# A nanobody against a MaoC-like domain protein

The target is a MaoC-like domain-containing protein from a Candidatus Lokiarchaeota archaeon: MNETSFKVENLTVGQELPSYSVKVESKIYRRYNRLIREINPIHLNKSYAQKLGFENIVVAGNFLFTFIPKWILDWIPIPSALKKATVYFENPVYPDEEIIHKGTIQEIEELSGQIKVICEYHVEKGDGTPTSKGKIILNFKK

The starting binder is a 114-residue nanobody (VHH): QVQLVESGGGLVQAGGSLRLSCAASGSISSFIEVGWYRQAPGKQRELVAAIFNDFIEAYADSVKGRFTLSRDNAKNTVYLQMNSLKPEDTAVYYCNVEKRRQYWGQGTQVTVSS

Predicted structure:
Amino acid sequence: MNETSFKVENLTVGQELPSYSVKVESKIYRRYNRLIREINPIHLNKSYAQKLGFENIVVAGNFLFTFIPKWILDWIPIPSALKKATVYFENPVYPDEEIIHKGTIQEIEELSGQIKVICEYHVEKGDGTPTSKGKIILNFKK
Amino acid sequence: QVQLVESGGGLVQAGGSLRLSCAASGSISSFIEVGWYRQAPGKQRELVAAIFNDFIEAYADSVKGRFTLSRDNAKNTVYLQMNSLKPEDTAVYYCNVEKRRQYWGQGTQVTVSS
């Protein structure tokens, strides 16, 4: 890789982002729950979640969101560019499931010496089940 | 210890709008999560909208396009703009912040009449 290989002018509307897959490891998720003092039993107690019709405890959205910056920074290693993400929940994610992040550049806007890139994305399980979707907003200085 | 004060709830007709406010006793930019949950009678408390790690805005799918979260870090206040309200939005709305533990406000009632 050159010293700085990324150039914002090479981005185009309709371009697909590199996909990003991660396994939601049960041991790591349980440690996260302890650190944040999670209290919602749907995230902690399998029997409770099963009585509500879920397969297992449901992985909390706040844990799942930690993968978004990782995904984007693997693609574009400019932390200051990642300005905002929106997330809309669709289906639950369970521990030890693999989730896959996929996205597309939907809009590139140049304004006041800055370049704004809007990506739409979705997250799905290995079997194609959608789990969440949203937008990612990147901002670059010219 | 974090103190949270909600305001802005009330009775509104379907299709109407309300803006909820939550004032925090400490800096809201220091929290992992700042946002709103709601609980209707006989239902579990559910996420409505929240900001995570200062840049992720998460919403329940049921409020997509109708509710907008915002914040004013100088005033340590988070807002929920609720447009196109429906009777099913009727609930007690709770401000929530998370750092090393979760903190909750007392709740503000939102009632949407048909």
């Amino acid at each position: 890789m050159n010293e700085t290989s990324f150039k914002v002018e090479n981005l185009t509307v309709g371009q697909e982002l590199p996909s990003y897959s991660v396994k939601v490891e049960s041991k790591i998720y349980r440690r996260y729950n302890r650190l944040i003092r999670e209290i919602n039993p749907i995230h902690l107690n399998k029997s409770y979640a099963q009585k509500l019709g879920f397969e297992n405890i449901v992985v909390a959205g706040n844990f799942l969101f930690t993968f978004i910056p990782k995904w984007i920074l693997d693609w574009i290693p400019i932390p200051s560019a990642l300005k905002k993400a929106t997330v809309y929940f669709e289906n639950p994610v369970y521990p030890d499931e693999e989730i896959i992040h996929k996205g597309t550049i939907q809009e590139i806007e140049e304004l006041s010496g800055q370049i704004k890139v809007i990506c739409e994305y979705h997250v799905e399980k290995g079997d194609g089940t959608p789990t969440s979707k949203g937008k990612i907003i990147l901002n670059f200085k010219k | 210890q974090v103190q949270l004060v909600e305001s802005g709830g009330g009775l509104v007709q379907a299709g109407g709008s309300l803006r909820l406010s939550c004032a925090a006793s400490g800096s809201i930019s220091s929290f992992i999560e700042v946002g709103w949950y709601r609980q209707a009678p006989g239902k579990q408390r559910e996420l409505v909208a929240a900001i995570f790690n200062d840049f992720i805005e998460a919403y329940a799918d049921s409020v997509k396009g109708r509710f907008t979260l915002s914040r004013d870090n100088a005033k340590n206040t988070v807002y929920l703009q609720m447009n196109s309200l429906k009777p099913e939005d009727t609930a007690v709305y709770y401000c929530n912040v998370e750092k090393r533990r979760q903190y909750w406000g007392q709740g503000t009632q939102v009632t949407v009449s048909s």

The site combines a target strand, roughly Lys83 to Phe89, with helices carrying Tyr32, Ile36, Asn62, Phe65, Thr66 and Pro69, and neighbouring loops. Numbering is sequential along each chain and follows no antibody scheme. All structures and outcomes here are computed predictions, untested by experiment.

## CDR2 and the target strand

Step 1 is A58W/Y59F/Q102Y. Binder Ala58 rests on target Phe65 and Phe89, Tyr59 pairs its backbone with target Val87 and lies against Tyr88, and Gln102 grazes target Glu38 and Ile39. Predicted binding gets much worse. No reliable pose emerges. Tryptophan may be too large for alanine's place, though none of the replacements is tested alone.

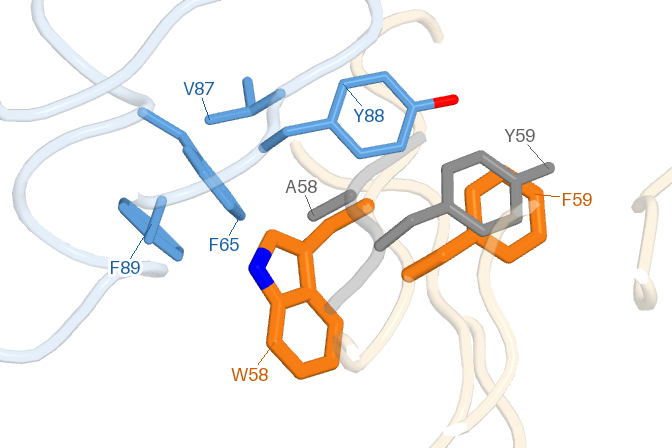
A58W and Y59F near target Phe65, Val87, Tyr88 and Phe89, with old side chains gray, new ones orange and target residues blue. The close-ups each come from a single predicted structure, whose polar contacts are dashed; only those that persist from model to model count as bonds in the text.

Step 2 is F55G/I56V/E57Y. Binder Phe55 touches target Pro69, Leu82 and Lys84, Ile56 touches target Phe65, and Glu57 forms a salt bridge with target Lys84. The backbones of Phe55 and Glu57 also hydrogen-bond to the target strand. With these replacements, the modelled grip is far weaker. The binder finds no dependable placement, perhaps because it gives up nonpolar surface and a charge pair together.

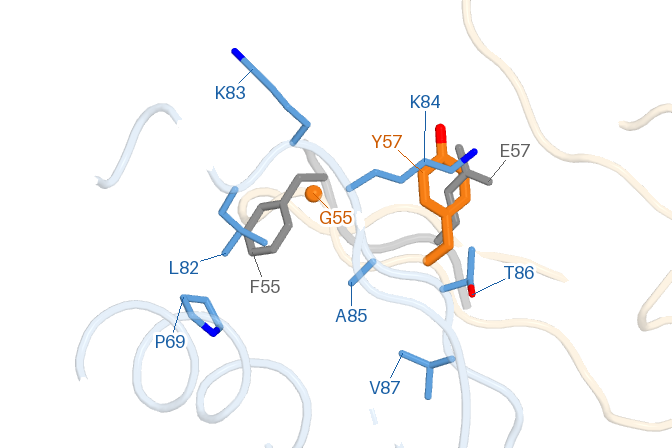
F55G and E57Y, laid onto the earlier pose, near target Pro69 and Leu82 to Val87.

Step 3, F55V/E98I, changes the same Phe55 along with binder Glu98, which only brushes target Ile36 and Asn62. This form is predicted to perform far better and becomes the running best. Val55 keeps the backbone bond to target Ala85 and touches Leu82 and Lys83, while Ile98 settles against target Ile36 and Asn62. Binder Glu33 gains a hydrogen bond to Asn62, and Gln44 loses one to target Tyr48. Valine favors strand geometry and isoleucine suits a nonpolar neighbour, so either could contribute.

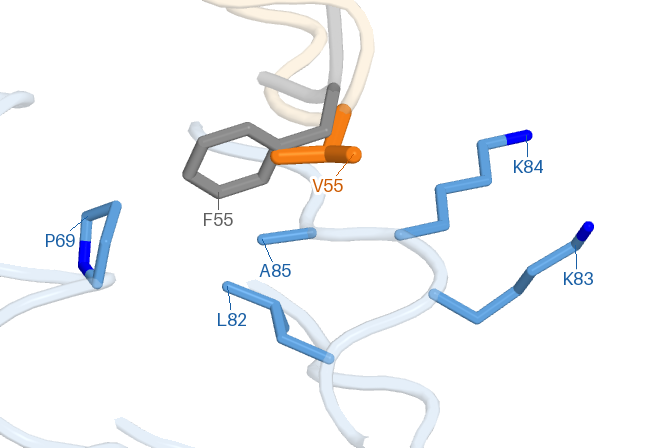
F55V beside target Pro69 and Leu82 to Ala85.

Step 4 is A58F/R101E. Binder Ala58 now touches target Phe65 and Val87, while Arg101 lies against target Ile36 and the like-charged Arg37. The variant looks like a worse binder in the prediction. Glu101 makes a salt bridge with Arg37 and Phe58 reaches target Phe89, but binder Tyr59 loses its hold on the strand and Leu47 leaves Phe89. The larger ring may pry the strands apart.

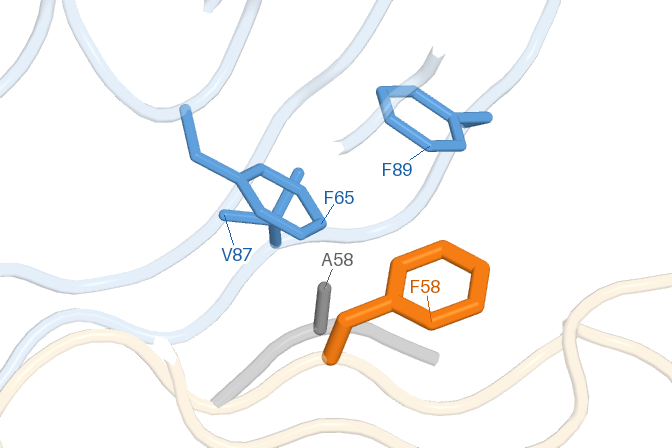
A58F among target Phe65, Val87 and Phe89.

## The helical face and adjoining strand

Step 5 is I32F, at a CDR1 position with no steady target contact. Predicted affinity is higher, and the replacement is carried forward. Phe32 meets target Tyr32, Asn62 and Thr66, probably because the ring spans a gap that isoleucine cannot.

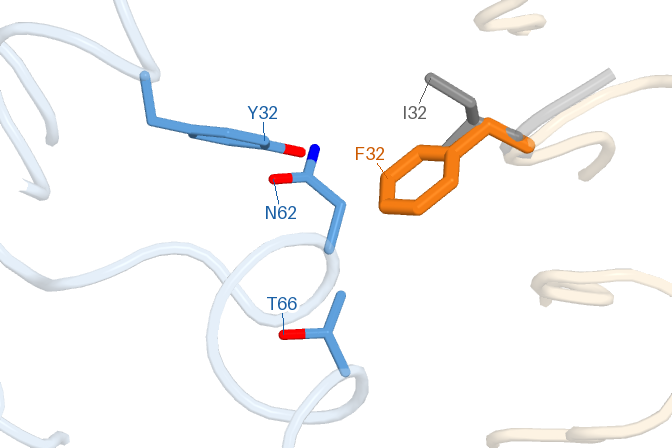
I32F with target Tyr32, Asn62 and Thr66.

Step 6 is V55R/I56L/R100V. Binder Val55 sits by target Lys83 and bonds to Ala85, Ile56 covers target Phe65 and Pro69, and Arg100 skims target Leu35 and Ile36. Afterwards, the computed affinity is much lower. The binder docks differently, with Arg55 hydrogen-bonded to target Tyr88 and Glu90, Leu56 hardly reaching target Pro92, and Val100 free. Arginine may be unwelcome beside the strand's lysines, but the cause is not isolated.

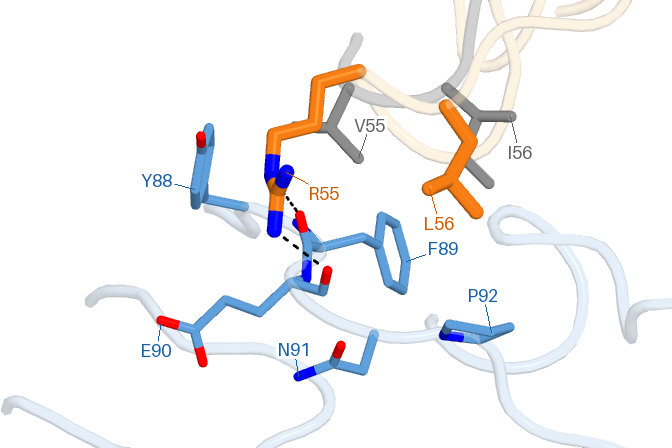
V55R and I56L, with the old binder laid onto the new pose, near target Tyr88 to Pro92.

Step 7, R100G, removes that lightly touching arginine side chain alone. Predicted binding gets far worse, with no reliable pose. Such faint contacts do not explain the loss, which might involve the shape of CDR3.

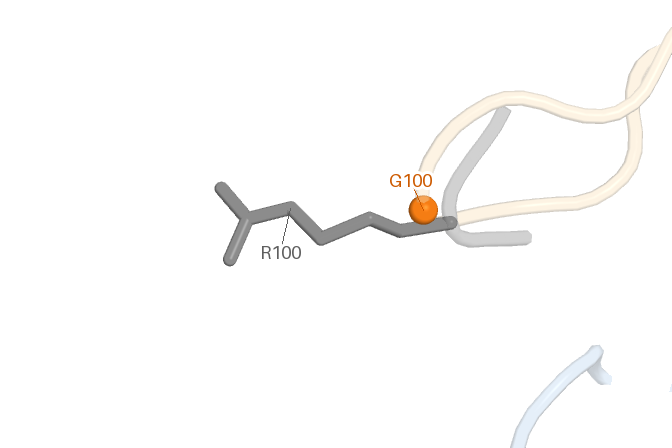
R100G laid onto the earlier pose, with no target residue close enough to draw.

Step 8 is E33Q/F52I. Binder Glu33 hydrogen-bonds to target Asn62, and Phe52 leans on target Asn62 and Phe65. The modelled grip is much weaker. Gln33 keeps the hydrogen bond, but Ile52 touches only Phe65, binder Phe32 leaves target Tyr32, and Ala58 leaves target Val87 and Phe89. The pair seems to loosen the surrounding fit.

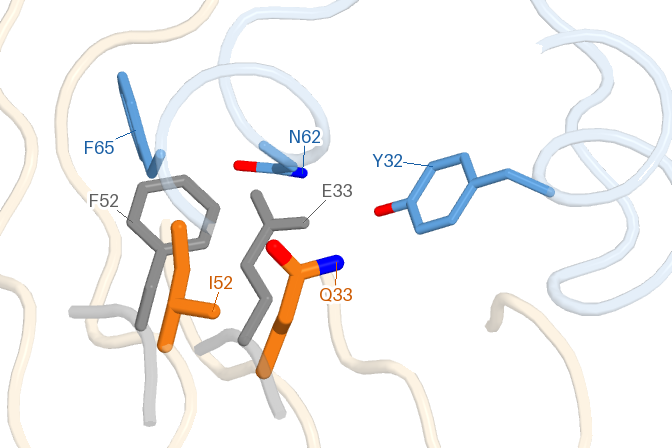
E33Q and F52I near target Tyr32, Asn62 and Phe65.

Step 9, F52R/I56F/R100Q, changes binder Phe52 on target Asn62 and Phe65, Ile56 on target Phe65 and Pro69, and the peripheral Arg100. This form is expected to perform far worse than the running best. Arg52 bonds to the Asn62 backbone, Phe56 spreads to target Ile68, Leu82 and Ala85, and Gln100 grazes target Leu35. Binder Phe32, however, loses its contacts, so the added bulk may hold CDR1 off the helices.

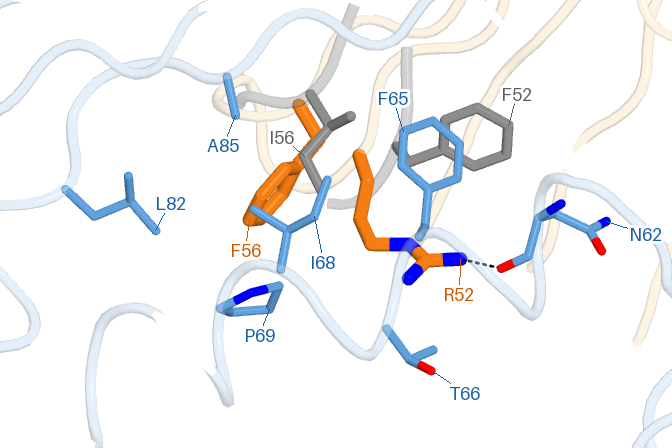
F52R and I56F near target Asn62, Phe65, Ile68, Pro69, Leu82 and Ala85.

Step 10 is F52K/E57I/R101E. Binder Phe52 touches target Asn62 and Phe65, Glu57 pairs with the strand beside target Lys84, and Arg101 touches target Ile36 and Arg37. In the prediction, this looks like a much worse binder. It has no convincing pose. Burying a lysine or losing the acid near Lys84 could each be costly.

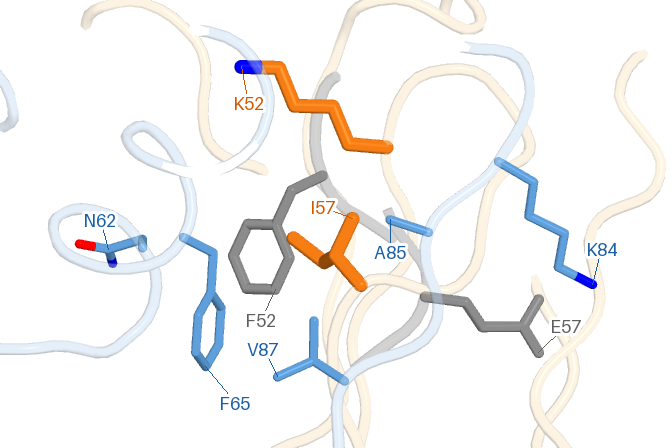
F52K and E57I, laid onto the earlier pose, near target Asn62, Phe65, Lys84, Ala85 and Val87.

Step 11, F32T, replaces the binder ring that meets target Tyr32, Asn62 and Thr66. Predicted affinity is lower. Thr32 makes no lasting contact, presumably being too short, and binder Ile98 leaves Asn62, although Gln102 gains a hydrogen bond to target Glu38.

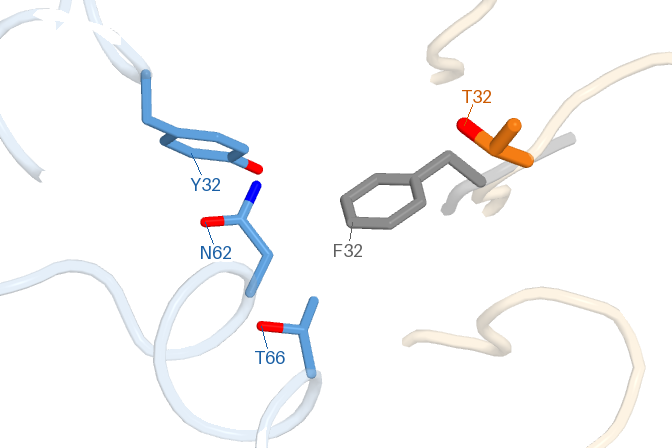
F32T with target Tyr32, Asn62 and Thr66.

## CDR3 and the region around target Ile36

Step 12, R101G, removes the binder side chain lying against target Ile36 and Arg37. Computed affinity falls steeply, and no stable placement is found. Arginine's packing, or its support of the loop, apparently outweighs any charge repulsion.

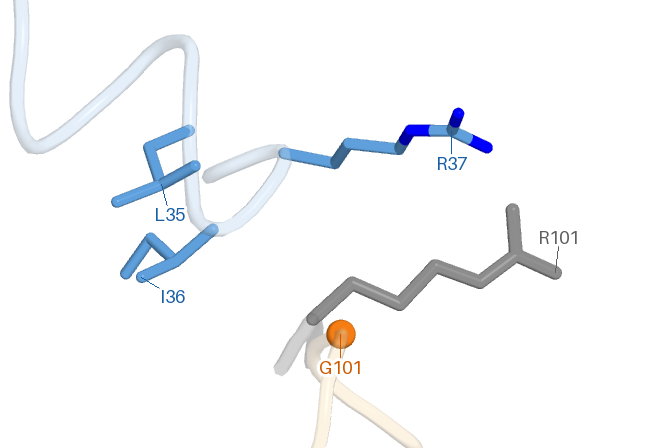
R101G, laid onto the earlier pose, beside target Leu35, Ile36 and Arg37.

Step 13 is R100V, again at the binder arginine that skims target Leu35 and Ile36. Predicted binding gets much worse, without a trustworthy pose. As with glycine, the contacts offer no explanation.

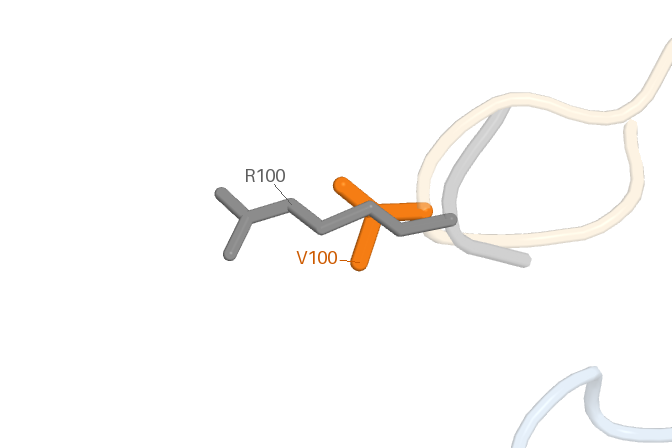
R100V laid onto the earlier pose, with no target residue near enough to show.

Step 14 is F52I/N53L/R101W. Binder Phe52 touches target Asn62 and Phe65, Asn53 has no steady partner, and Arg101 lies on target Ile36 and Arg37. The modelled grip is better, and this becomes the running best. Ile52 keeps Asn62, Leu53 reaches target Thr66, and Trp101 covers Ile36 and Arg37. Added nonpolar contact and relief from repulsion are plausible reasons, but the credit cannot be divided. F52I also appears in the much weaker step 8 variant, so its companions evidently matter.

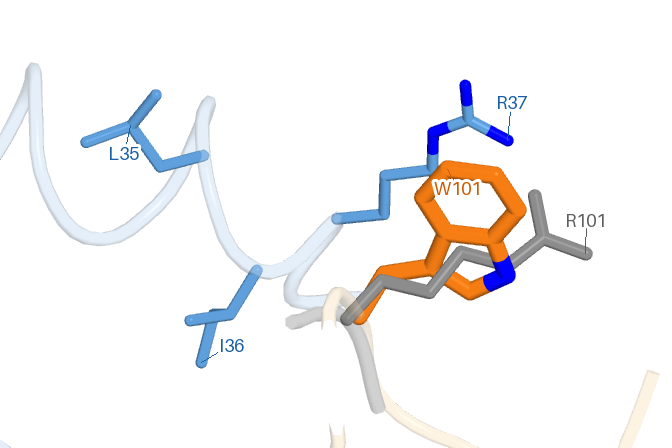
R101W beside target Leu35, Ile36 and Arg37.

## Strand pairing and the rim of the interface

Step 15 is E57I/Y59L/W101D. Binder Glu57 forms a salt bridge with target Lys84, Tyr59 lies against target Tyr88, both pair with the strand backbone, and Trp101 covers target Ile36 and Arg37. This form is predicted to perform far worse. No credible pose remains, plausibly because a charge pair and the aromatic packing go at once.

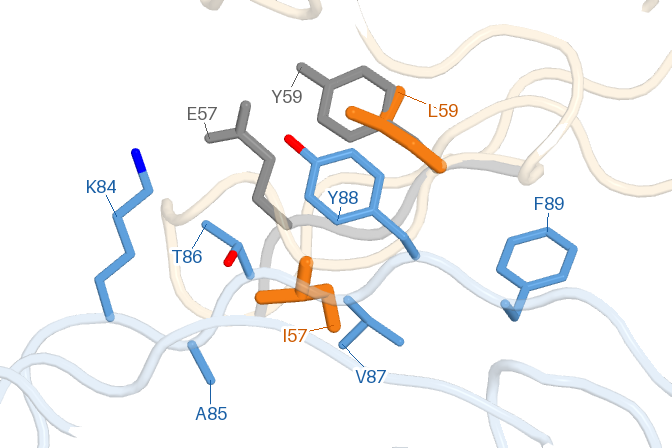
E57I and Y59L, laid onto the earlier pose, along target Lys84 to Phe89.

Step 16, F32N/R100G, changes binder Phe32 on target Tyr32, Asn62 and Thr66, and Arg100 at the edge of target Leu35 and Ile36. The variant looks neither better nor worse in the prediction, and the running best stays. Asn32 has no steady contact and Gly100 still grazes the helix, while binder Ile98 regains Asn62 and Trp101 leaves Ile36. Given the earlier losses at both positions, the step 14 replacements may make the binder less dependent on them.

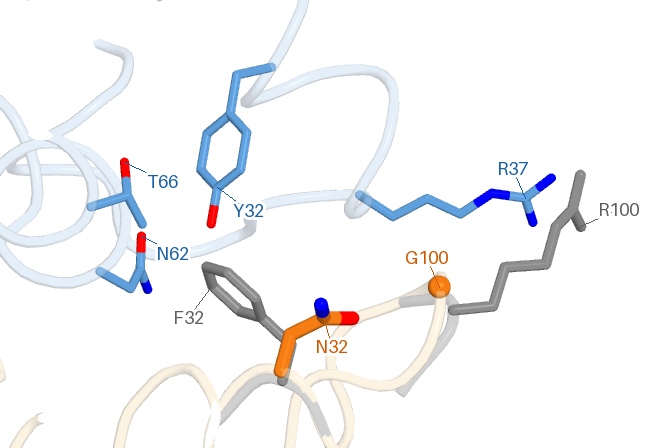
F32N and R100G with target Tyr32, Arg37, Asn62 and Thr66.

Step 17 is Y59N. Binder Tyr59 makes backbone bonds to target Val87 and Phe89 and rests on Tyr88. Predicted affinity is lower. Asn59 keeps these contacts, but binder Ala58 leaves Val87 and Asp61 loses its backbone bond to Phe89. The aromatic side chain probably steadies the neighbouring strand pairing.

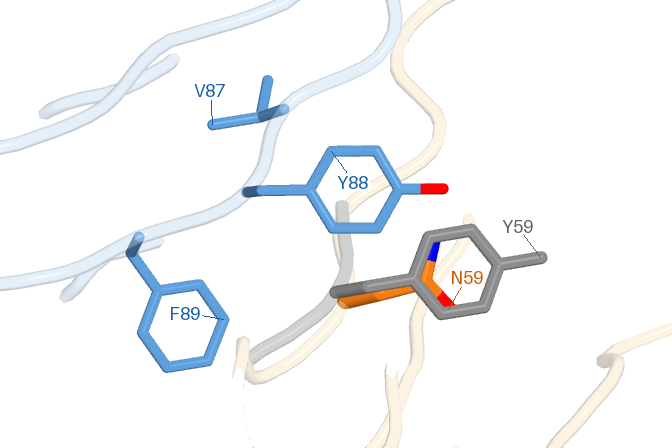
Y59N along target Val87, Tyr88 and Phe89.

## The complex as a whole

The overall best is the step 14 design, carrying I32F/F52I/N53L/F55V/E98I/R101W: QVQLVESGGGLVQAGGSLRLSCAASGSISSFFEVGWYRQAPGKQRELVAAIILDVIEAYADSVKGRFTLSRDNAKNTVYLQMNSLKPEDTAVYYCNVIKRWQYWGQGTQVTVSS

It is predicted to bind far better than the start, with a confidently modelled interface.

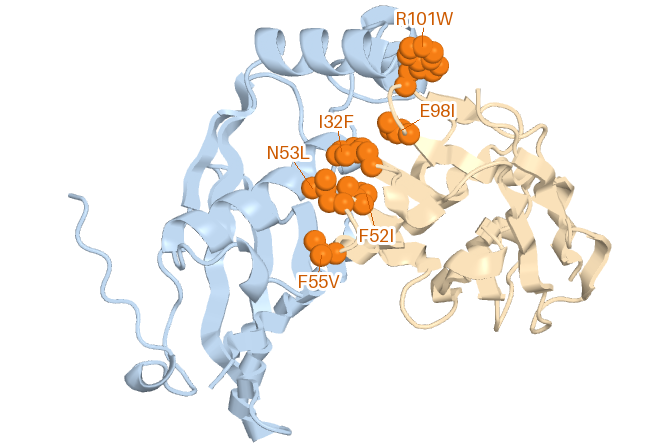
The final complex, with the target pale blue, the binder pale orange and side chains that differ from the start as orange spheres.

## What the target wants

The predictions favor a binder whose backbone, from position 55 to 61, pairs with target Ala85, Val87 and Phe89. Along this stretch they favor valine at 55, isoleucine at 56 over target Phe65 and Pro69, glutamate at 57 by target Lys84, a small residue at 58, and tyrosine at 59 against target Tyr88. Of these, only position 59 is tested alone.

On the helices, they favor mostly nonpolar binder side chains: Phe32 against target Tyr32, Ile52 and Leu53 at target Asn62 and Thr66, Ile98 on target Ile36, and a large residue such as Trp101 over target Ile36 and Arg37. Binder Glu33 supplies a hydrogen bond to Asn62. Phe32 and Arg100 matter before step 14 but can be replaced together afterwards.

The variants that fare worse suggest avoiding bulk at binder position 58, positive charge at 52 or 55, loss of the acid at 57, and glycine or an acid at 101, though most of these come with other replacements. A new salt bridge or broader local contact is not favored when the strand pairing or helix packing loosens with it.